The target was a DUF7768 domain-containing protein from an unclassified Caudoviricetes virus, and the binder was a 123-residue nanobody, numbered sequentially along its chain.

Target sequence: MKLVIIESPFAASETHTVEQHIEYARQCMRDSLMRGESPYASHLLYTQEGILDDLSPSERKMGIEAGFKWRDVSELTVFYVDHGYSSGMQLGLQDCINKRKPYEIRKILGE

Starting nanobody: EVQLVESGGGLVKPGGSLRLSCAASGRTLSEDVTAWFRQAPGKEREFVSAISYLERIKYADSVKGRFTISRDNAKNSLYLQMNSLRAEDTAVYYCAAVDPESRNTTFADADYWGQGTLVTVSS

Backbone model:
Amino acid sequence: MKLVIIESPFAASETHTVEQHIEYARQCMRDSLMRGESPYASHLLYTQEGILDDLSPSERKMGIEAGFKWRDVSELTVFYVDHGYSSGMQLGLQDCINKRKPYEIRKILGE
Amino acid sequence: EVQLVESGGGLVKPGGSLRLSCAASGRTLSEDVTAWFRQAPGKEREFVSAISYLERIKYADSVKGRFTISRDNAKNSLYLQMNSLRAEDTAVYYCAAVDPESRNTTFADADYWGQGTLVTVSS
């Protein structure tokens, strides 16, 4: 069972709300679990009430850096791209390419 | 290039209302922590309100219940609805954005600032 980092959008965009992106991320987690993977999505965890103050720039940076540590020790990064790439996903993809880290690109909607 | 452009300032009587707008280009505001600040003549710039990328909101105590911050992600714009205005609200109002990857750790050192829009509350 591979330890997998899930990459999907979270912040609102022109076309999707935060709530829609949360629901999509849950679907991505389900897809990964059904494949027999051990998925981790820090953007679903660290954004919960009472964990970090997202109005604090320093605490937001703390959450980003903490999430990066999990990717450093994971076996695979998976980008779920049905709603395109957020800016964070684009940086994550480029980092995987630059560092030759294994990654996959998946779509789960509209098959 | 990133630009933040405020509008909607003007002269208003005490008890009146104004709505400020901040249109952004070169950045997606929904991915930033965005805020309103104000600066009265001879005073330091002070925090008014912020909205996070998770749409959580904070207000300065002096404006709670009178001001409402919002963001329209389709228009990439930040708003401040100001009701029950008082003479003490007279200031230049600025919108600001903090880049999540910046080394800046406070709103006072936000990465991007607008030019400001003047609000005058007089009787």
């Amino acid at each position: 069972m591979k330890l997998v980092i899930i990459e999907s959008p979270f912040a609102a965009s022109e076309t999707h709300t935060v709530e829609q992106h949360i629901e999509y991320a849950r679907q991505c987690m389900r897809d990964s679990l059904m494949r027999g993977e051990s998925p981790y999505a820090s953007h679903l965890l660290y954004t919960q009430e009472g964990i970090l103050d997202d109005l604090s720039p320093s605490e937001r940076k703390m959450g980003i850096e903490a999430g990066f540590k999990w990717r450093d020790v994971s076996e695979l990064t998976v980008f779920y791209v049905d709603h395109g790439y957020s800016s964070g996903m684009q940086l994550g993809l480029q980092d995987c390419i630059n560092k030759r880290k294994p990654y996959e690109i998946r779509k789960i909607l509209g098959e | 290039e990133v630009q933040l452009v405020e509008s909607g300032g003007g002269l208003v009587k005490p008890g009146g209302s104004l709505r400020l707008s901040c249109a952004a280009s070169g950045r997606t505001l929904s991915e930033d922590v965005t805020a309103w600040f104000r600066q009265a003549p001879g005073k330091e710039r002070e925090f008014v309100s912020a909205i996070s990328y998770l749409e959580r909101i904070k207000y300065a105590d002096s404006v709670k219940g009178r001001f409402t911050i919002s963001r329209d992600n389709a228009k990439n714009s930040l708003y401040l609805q100001m009701n029950s205005l008082r003479a003490e609200d007279t200031a230049v109002y600025y919108c600001a954005a903090v880049d999540p990857e910046s080394r800046n750790t406070t709103f006072a050192d936000a990465d991007y600032w607008g030019q400001g829009t003047l609000v005058t509350v007089s009787s």

The site spanned target loops carrying Phe10, Thr47, Asp54 and Leu55, and helices carrying Pro57, Arg60, Ser87 and Leu91. All structures and binding outcomes here were predicted by computer, not measured.

The first candidate made the CDR3 swap Thr105→Ala, where threonine rested against target Ser58. The predicted effect was neutral, and the start remained the incumbent. Alanine touched target Pro57 and Lys61 and formed a backbone hydrogen bond with Ser58, without evident benefit.

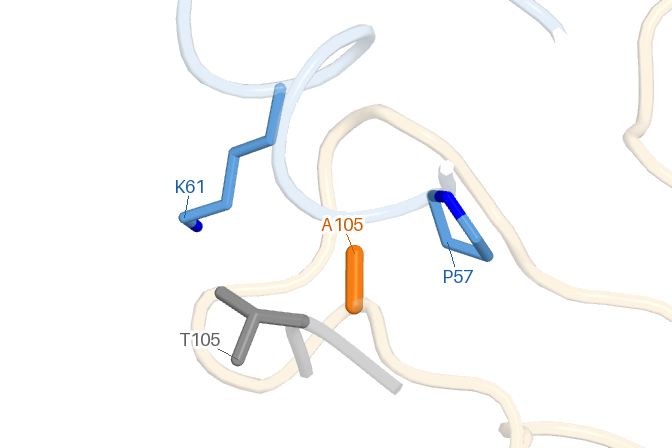
Thr105→Ala beside target Pro57 and Lys61, with the old side chain gray, the new one orange and target residues blue. Throughout, dashed lines are the polar contacts of just the one model drawn; the discussion ignores those that don't recur across predictions.

Tyr53→Trp + Pro100→Phe replaced a CDR2 tyrosine touching target Ala11, Asp54 and Arg60, and a CDR3 proline touching Arg60. With a positive predicted effect, this became the incumbent. Tryptophan added target Thr47, while phenylalanine added Ser87 and Leu91. The larger rings probably covered more surface, though neither could be credited alone.

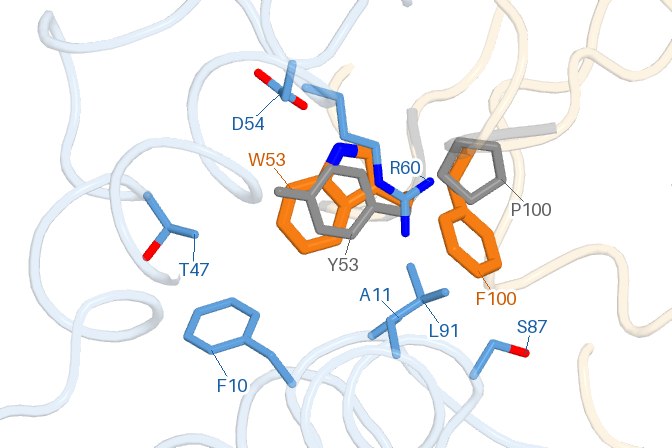
Tyr53→Trp + Pro100→Phe among target Thr47, Asp54, Arg60, Ser87 and Leu91.

Trp53→Asp + Ile57→Met changed that tryptophan and a CDR2 isoleucine that grazed target Leu55. The predicted effect was strongly negative, and no reliable binding pose emerged. Trading a ring for a negative charge beside target Asp54 was the likeliest cause, although methionine may have contributed.

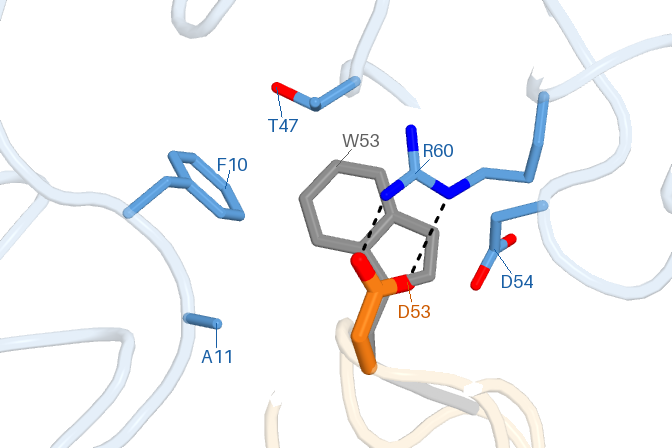
Trp53→Asp near target Phe10, Ala11, Thr47, Asp54 and Arg60.

In Leu54→Asp + Phe100→Tyr, the outgoing CDR2 leucine lay against target Phe10, Thr47 and Asp54, and the phenylalanine against Arg60, Ser87 and Leu91. The pair had a large negative predicted effect and could not be placed with confidence. Aspartate plausibly lost hydrophobic packing and repelled the target's Asp54; tyrosine's share was unknown.

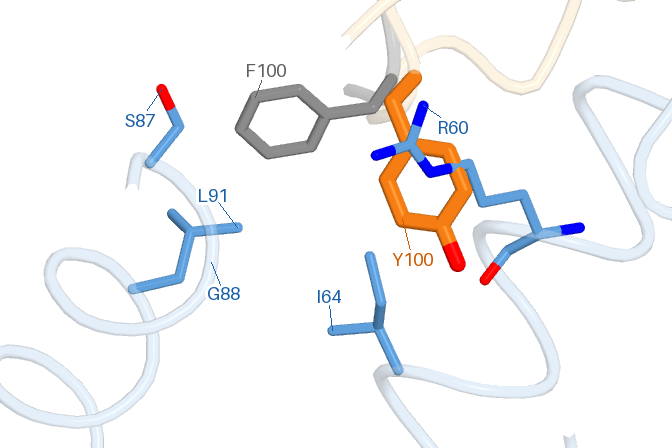
Phe100→Tyr, overlaid on the earlier pose, near target Arg60, Ser87 and Leu91.

Phe100→Ala + Thr105→Tyr altered the same phenylalanine and a threonine that now only brushed target Pro57 and Ser58. The incumbent stayed, as the predicted effect was negative. Alanine scarcely reached target Arg60, Lys61 and Ile64, and tyrosine found no stable partner, suggesting that nothing replaced the lost packing.

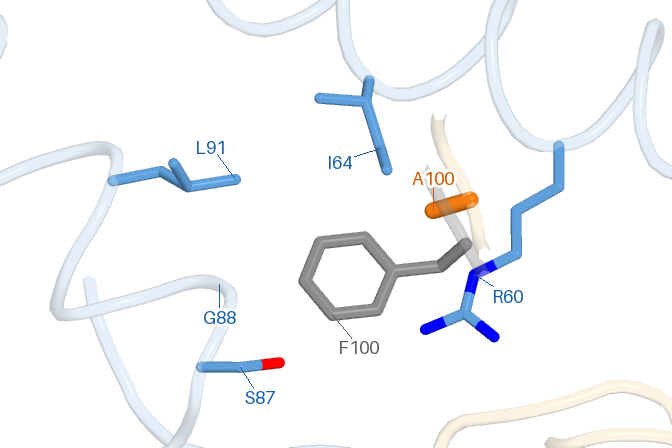
Phe100→Ala facing target Arg60, Ile64, Ser87 and Leu91.

Next came Val33→Ile + Trp53→Tyr. The CDR1 valine touched target Leu55, and the tryptophan Ala11, Thr47, Asp54 and Arg60. The predicted effect was negligible, so neither swap was kept. Isoleucine gained target Pro57 while tyrosine lacked the Ala11 and Thr47 contacts, changes that may have cancelled.

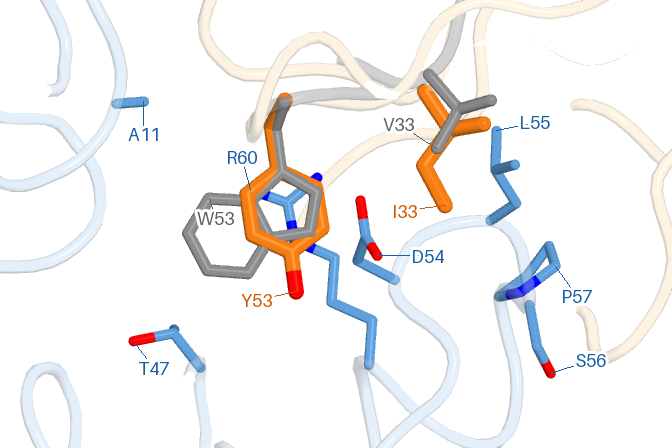
Val33→Ile + Trp53→Tyr with target Ala11, Thr47, Leu55 and Pro57.

Trp53→Phe + Phe100→Trp exchanged the rings on either side of target Arg60, one by Thr47 and the other by Leu91. The predicted effect proved negative. Phenylalanine lost target Thr47, whereas tryptophan gained Ile64, Gly88 and a hydrogen bond to Ser87. Added contact thus did not guarantee improvement, and the bulkier ring at binder position 100 may have fitted awkwardly.

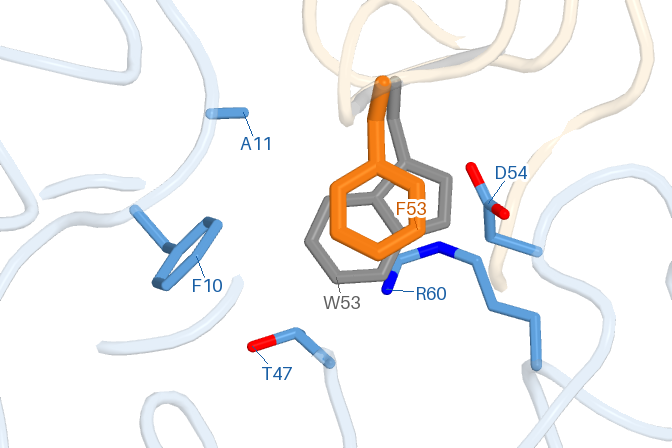
Trp53→Phe beside target Ala11, Thr47, Asp54 and Arg60.

Asp32→Glu lengthened a CDR1 acid that skimmed target Arg60. Its predicted effect was neutral, leaving the incumbent in place. Glutamate made equally marginal contact, so the extra reach apparently bought no useful charge pairing.

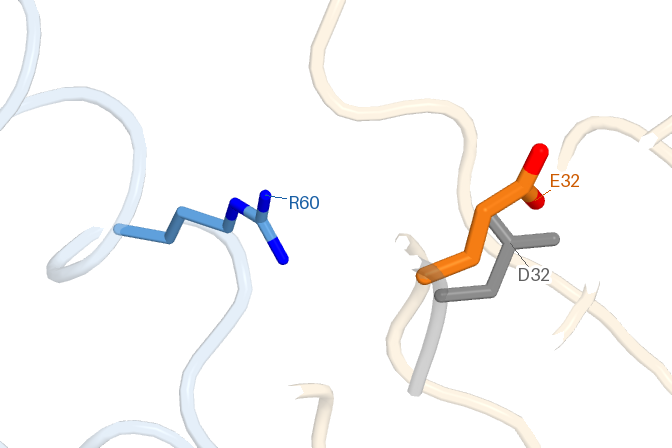
Asp32→Glu near target Arg60.

Ser52→Arg + Glu101→Tyr replaced a CDR2 serine that hydrogen-bonded to target Asp54 and touched Leu55, plus a CDR3 glutamate lying on Leu91. The predicted effect was sharply negative, with no dependable pose. Arginine might complement the target's aspartate in charge, but was perhaps too large for serine's place.

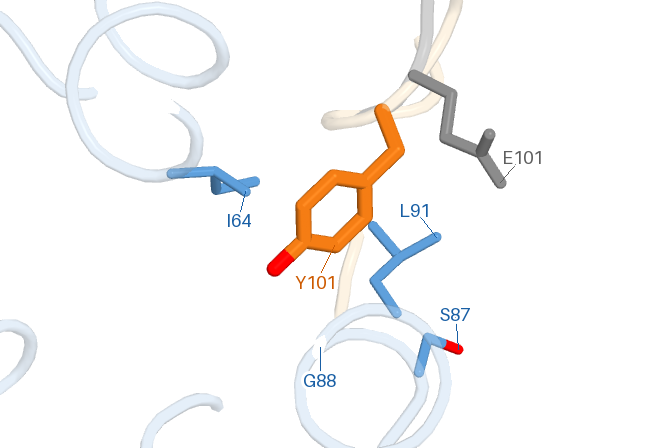
Glu101→Tyr, overlaid on the earlier pose, by target Ile64, Ser87, Gly88 and Leu91.

Ser52→Arg + Trp53→Tyr changed two neighbours that both contacted target Asp54. A strongly negative predicted effect followed, and the pose was again unresolved. Since tyrosine had been tolerated at binder position 53, suspicion fell on arginine's bulk and the loss of serine's hydrogen bond.

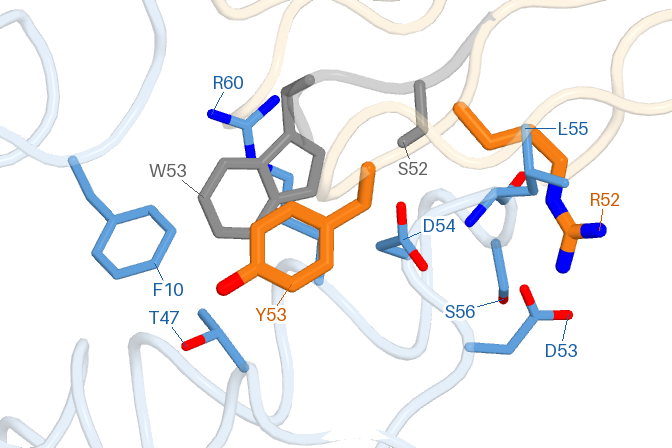
Ser52→Arg + Trp53→Tyr, overlaid on the earlier pose, near target Asp54, Leu55 and Arg60.

Val33→Ile + Phe100→Leu revisited the valine on target Leu55 and the ring on Arg60, Ser87 and Leu91. The predicted effect was positive, and both swaps were carried forward. Isoleucine again reached target Pro57, while leucine exchanged Arg60 for Ile64. An aliphatic side chain may have suited the hydrophobic surface of target Ile64 and Leu91, though neither swap was tested alone.

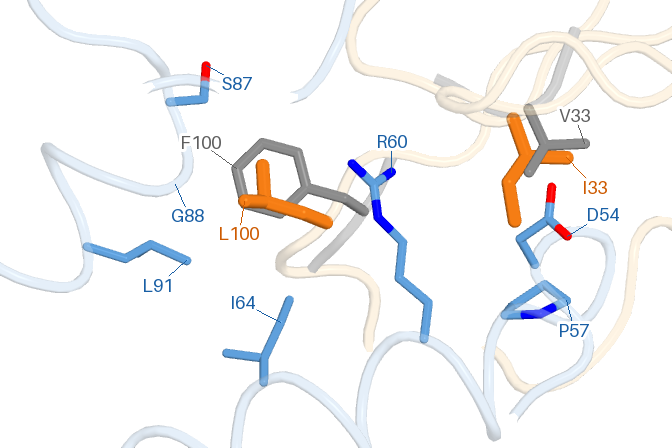
Val33→Ile + Phe100→Leu among target Pro57, Arg60, Ile64 and Leu91.

For Trp53→His + Phe107→Leu, the incumbent's tryptophan now touched just target Asp54 and Arg60, and its CDR3 phenylalanine touched Leu55. This candidate took over with a positive predicted effect. Histidine hydrogen-bonded to target Arg60, and leucine settled against Pro57. Either the polar bond or the shifted packing could have helped.

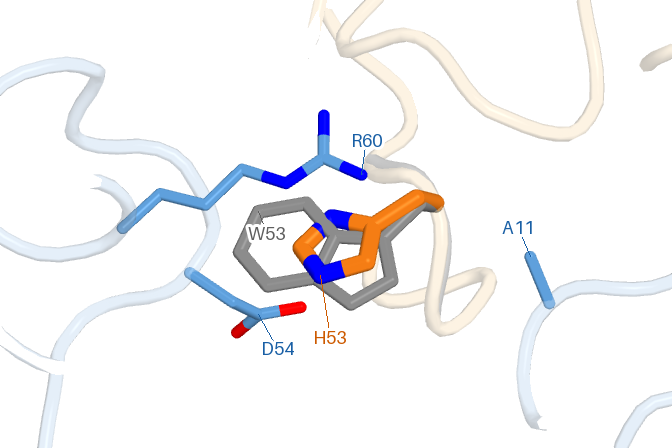
Trp53→His beside target Ala11, Asp54 and Arg60.

Glu31→Ala + Leu100→Ile removed a CDR1 glutamate hydrogen-bonded to the side chain and backbone of target Ser87, and reshaped the leucine on Ile64, Ser87 and Leu91. Here the predicted effect was negative. Alanine preserved only a bond from its backbone to target Arg60, while isoleucine kept leucine's partners and added Arg60. Losing the bonds to target Ser87 seemed the likelier cost.

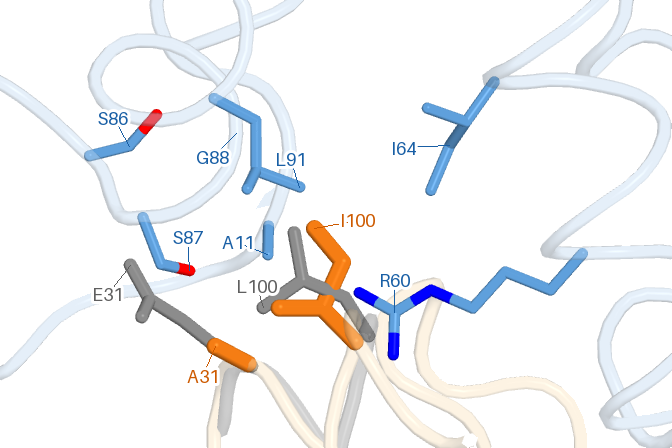
Glu31→Ala + Leu100→Ile with target Arg60, Ile64, Ser87 and Leu91.

His53→Trp + Asp99→Gln replaced the histidine bonded to target Arg60 and a CDR3 aspartate that hardly reached that arginine. The predicted effect came out positive, making this the incumbent. Tryptophan lay against target Thr47, Asp54 and Arg60, while glutamine stayed peripheral. Broader packing may have helped, as may an indirect effect of glutamine; histidine's bond was evidently dispensable.

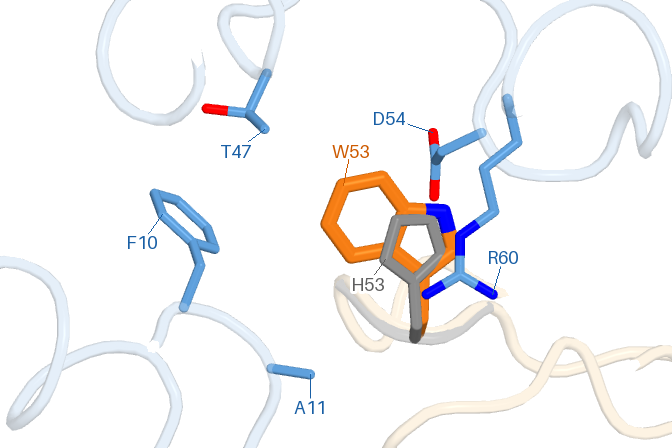
His53→Trp near target Thr47, Asp54 and Arg60.

Leu54→Ile moved the branch point of the side chain touching target Phe10, Thr47 and Asp54. This single swap had a positive predicted effect and was kept. Isoleucine retained the same partners, while binder Trp53 gained target Phe10 and binder Leu107 lost target Pro57. The new shape probably seated this part of CDR2 more snugly.

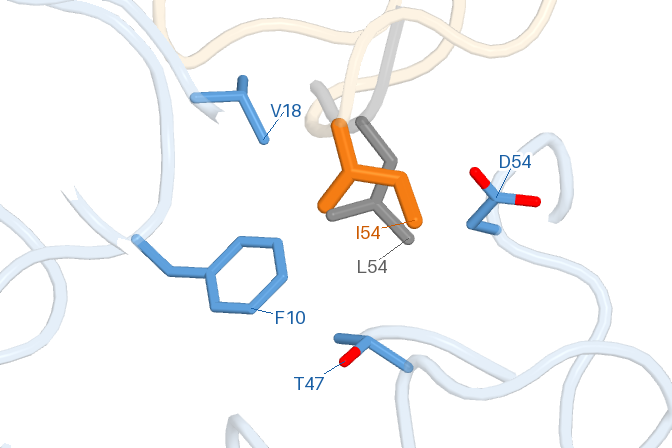
Leu54→Ile against target Phe10, Val18, Thr47 and Asp54.

Ser30→Asn + Ile54→Met changed that isoleucine and a CDR1 serine hydrogen-bonded to the backbone of target Ala12. The predicted effect was negative, so the incumbent held. Both replacements kept their predecessors' partners, and the contacts did not explain the decline.

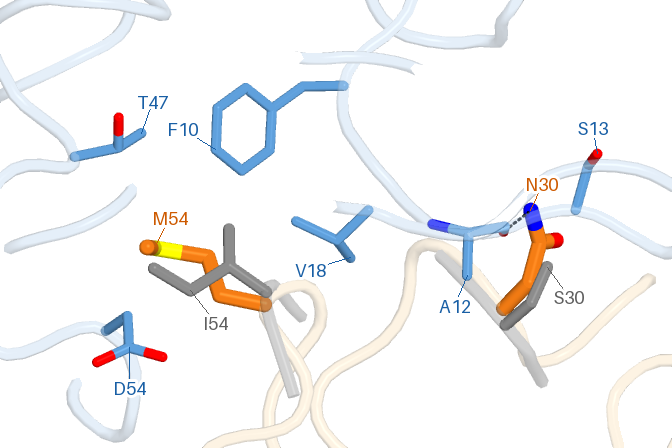
Ser30→Asn + Ile54→Met beside target Phe10, Ala12, Thr47 and Asp54.

Ser52→Val + Glu101→Trp put hydrophobic residues in place of the serine bonded to target Asp54 and the glutamate on Leu91. The predicted effect was heavily negative, leaving no trustworthy pose. Valine lacked serine's hydroxyl, a plausible cause, although tryptophan's bulk could also have interfered.

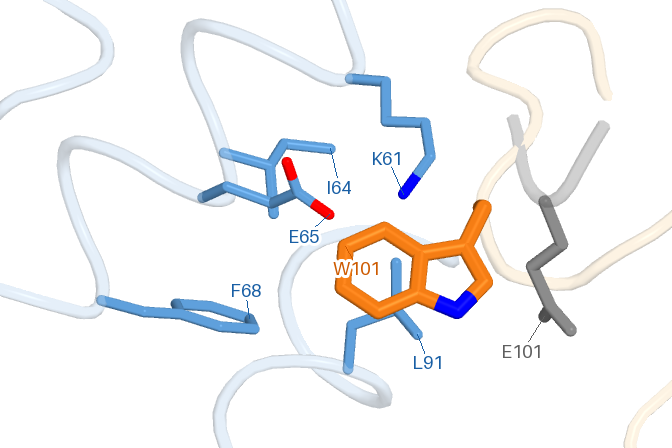
Glu101→Trp near target Lys61, Ile64, Glu65, Phe68 and Leu91.

Ser52→Asp + Arg56→Tyr changed the same serine and a CDR2 arginine that formed salt bridges with target Glu49 and Asp54 and hydrogen-bonded to the Thr47 backbone. Together they had a large negative predicted effect, and no convincing complex formed in the model. Adding an acid while removing a positive charge probably set CDR2 against this acidic loop.

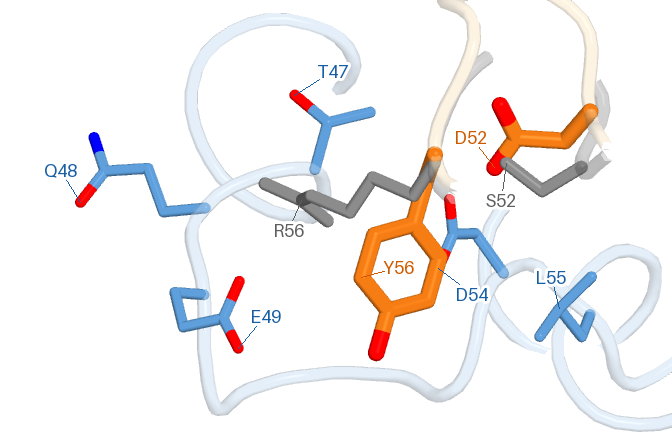
Ser52→Asp + Arg56→Tyr, overlaid on the earlier pose, by target Thr47, Glu49 and Asp54.

The best design overall carried Val33→Ile + Tyr53→Trp + Leu54→Ile + Asp99→Gln + Pro100→Leu + Phe107→Leu. Relative to the start, the predicted effect was strongly positive, and the interface was modelled with confidence.

Final nanobody: EVQLVESGGGLVKPGGSLRLSCAASGRTLSEDITAWFRQAPGKEREFVSAISWIERIKYADSVKGRFTISRDNAKNSLYLQMNSLRAEDTAVYYCAAVQLESRNTTLADADYWGQGTLVTVSS

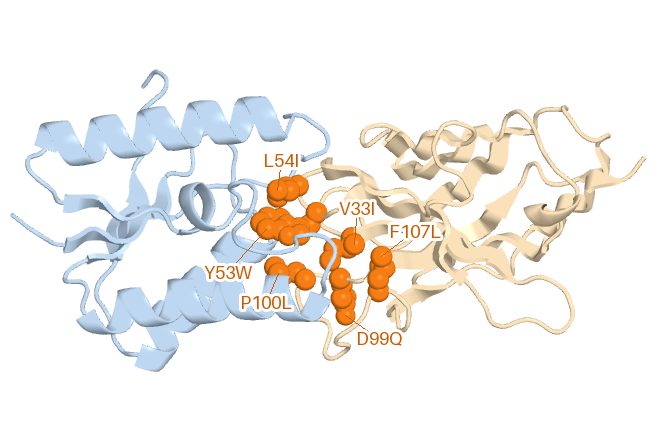
The final complex, with the target pale blue, the binder pale orange and side chains differing from the start as orange spheres.

The predictions favored a CDR2 that met the target's acidic loop with a small hydrogen-bonding Ser52 and a positively charged Arg56, and covered target Phe10 and Thr47 with a ring at binder position 53 and isoleucine at 54. Tryptophan was the ring retained, though tyrosine and histidine were tolerated. In CDR1, they favored Glu31 bonding to target Ser87 and Ile33 lying over target Leu55 and Pro57. In CDR3, they favored a medium-sized hydrophobic Leu100 against target Ile64 and Leu91, while modest swaps at binder positions 32 and 105 made little difference.

The changes to avoid were replacing binder Ser52, introducing acids at positions 52 to 54, truncating Glu31, and making position 100 very small or very large. Aromatic residues at binder position 101 also appeared only in candidates predicted to bind far worse. Because these warnings all came from paired swaps, each remained an inference about the individual residue.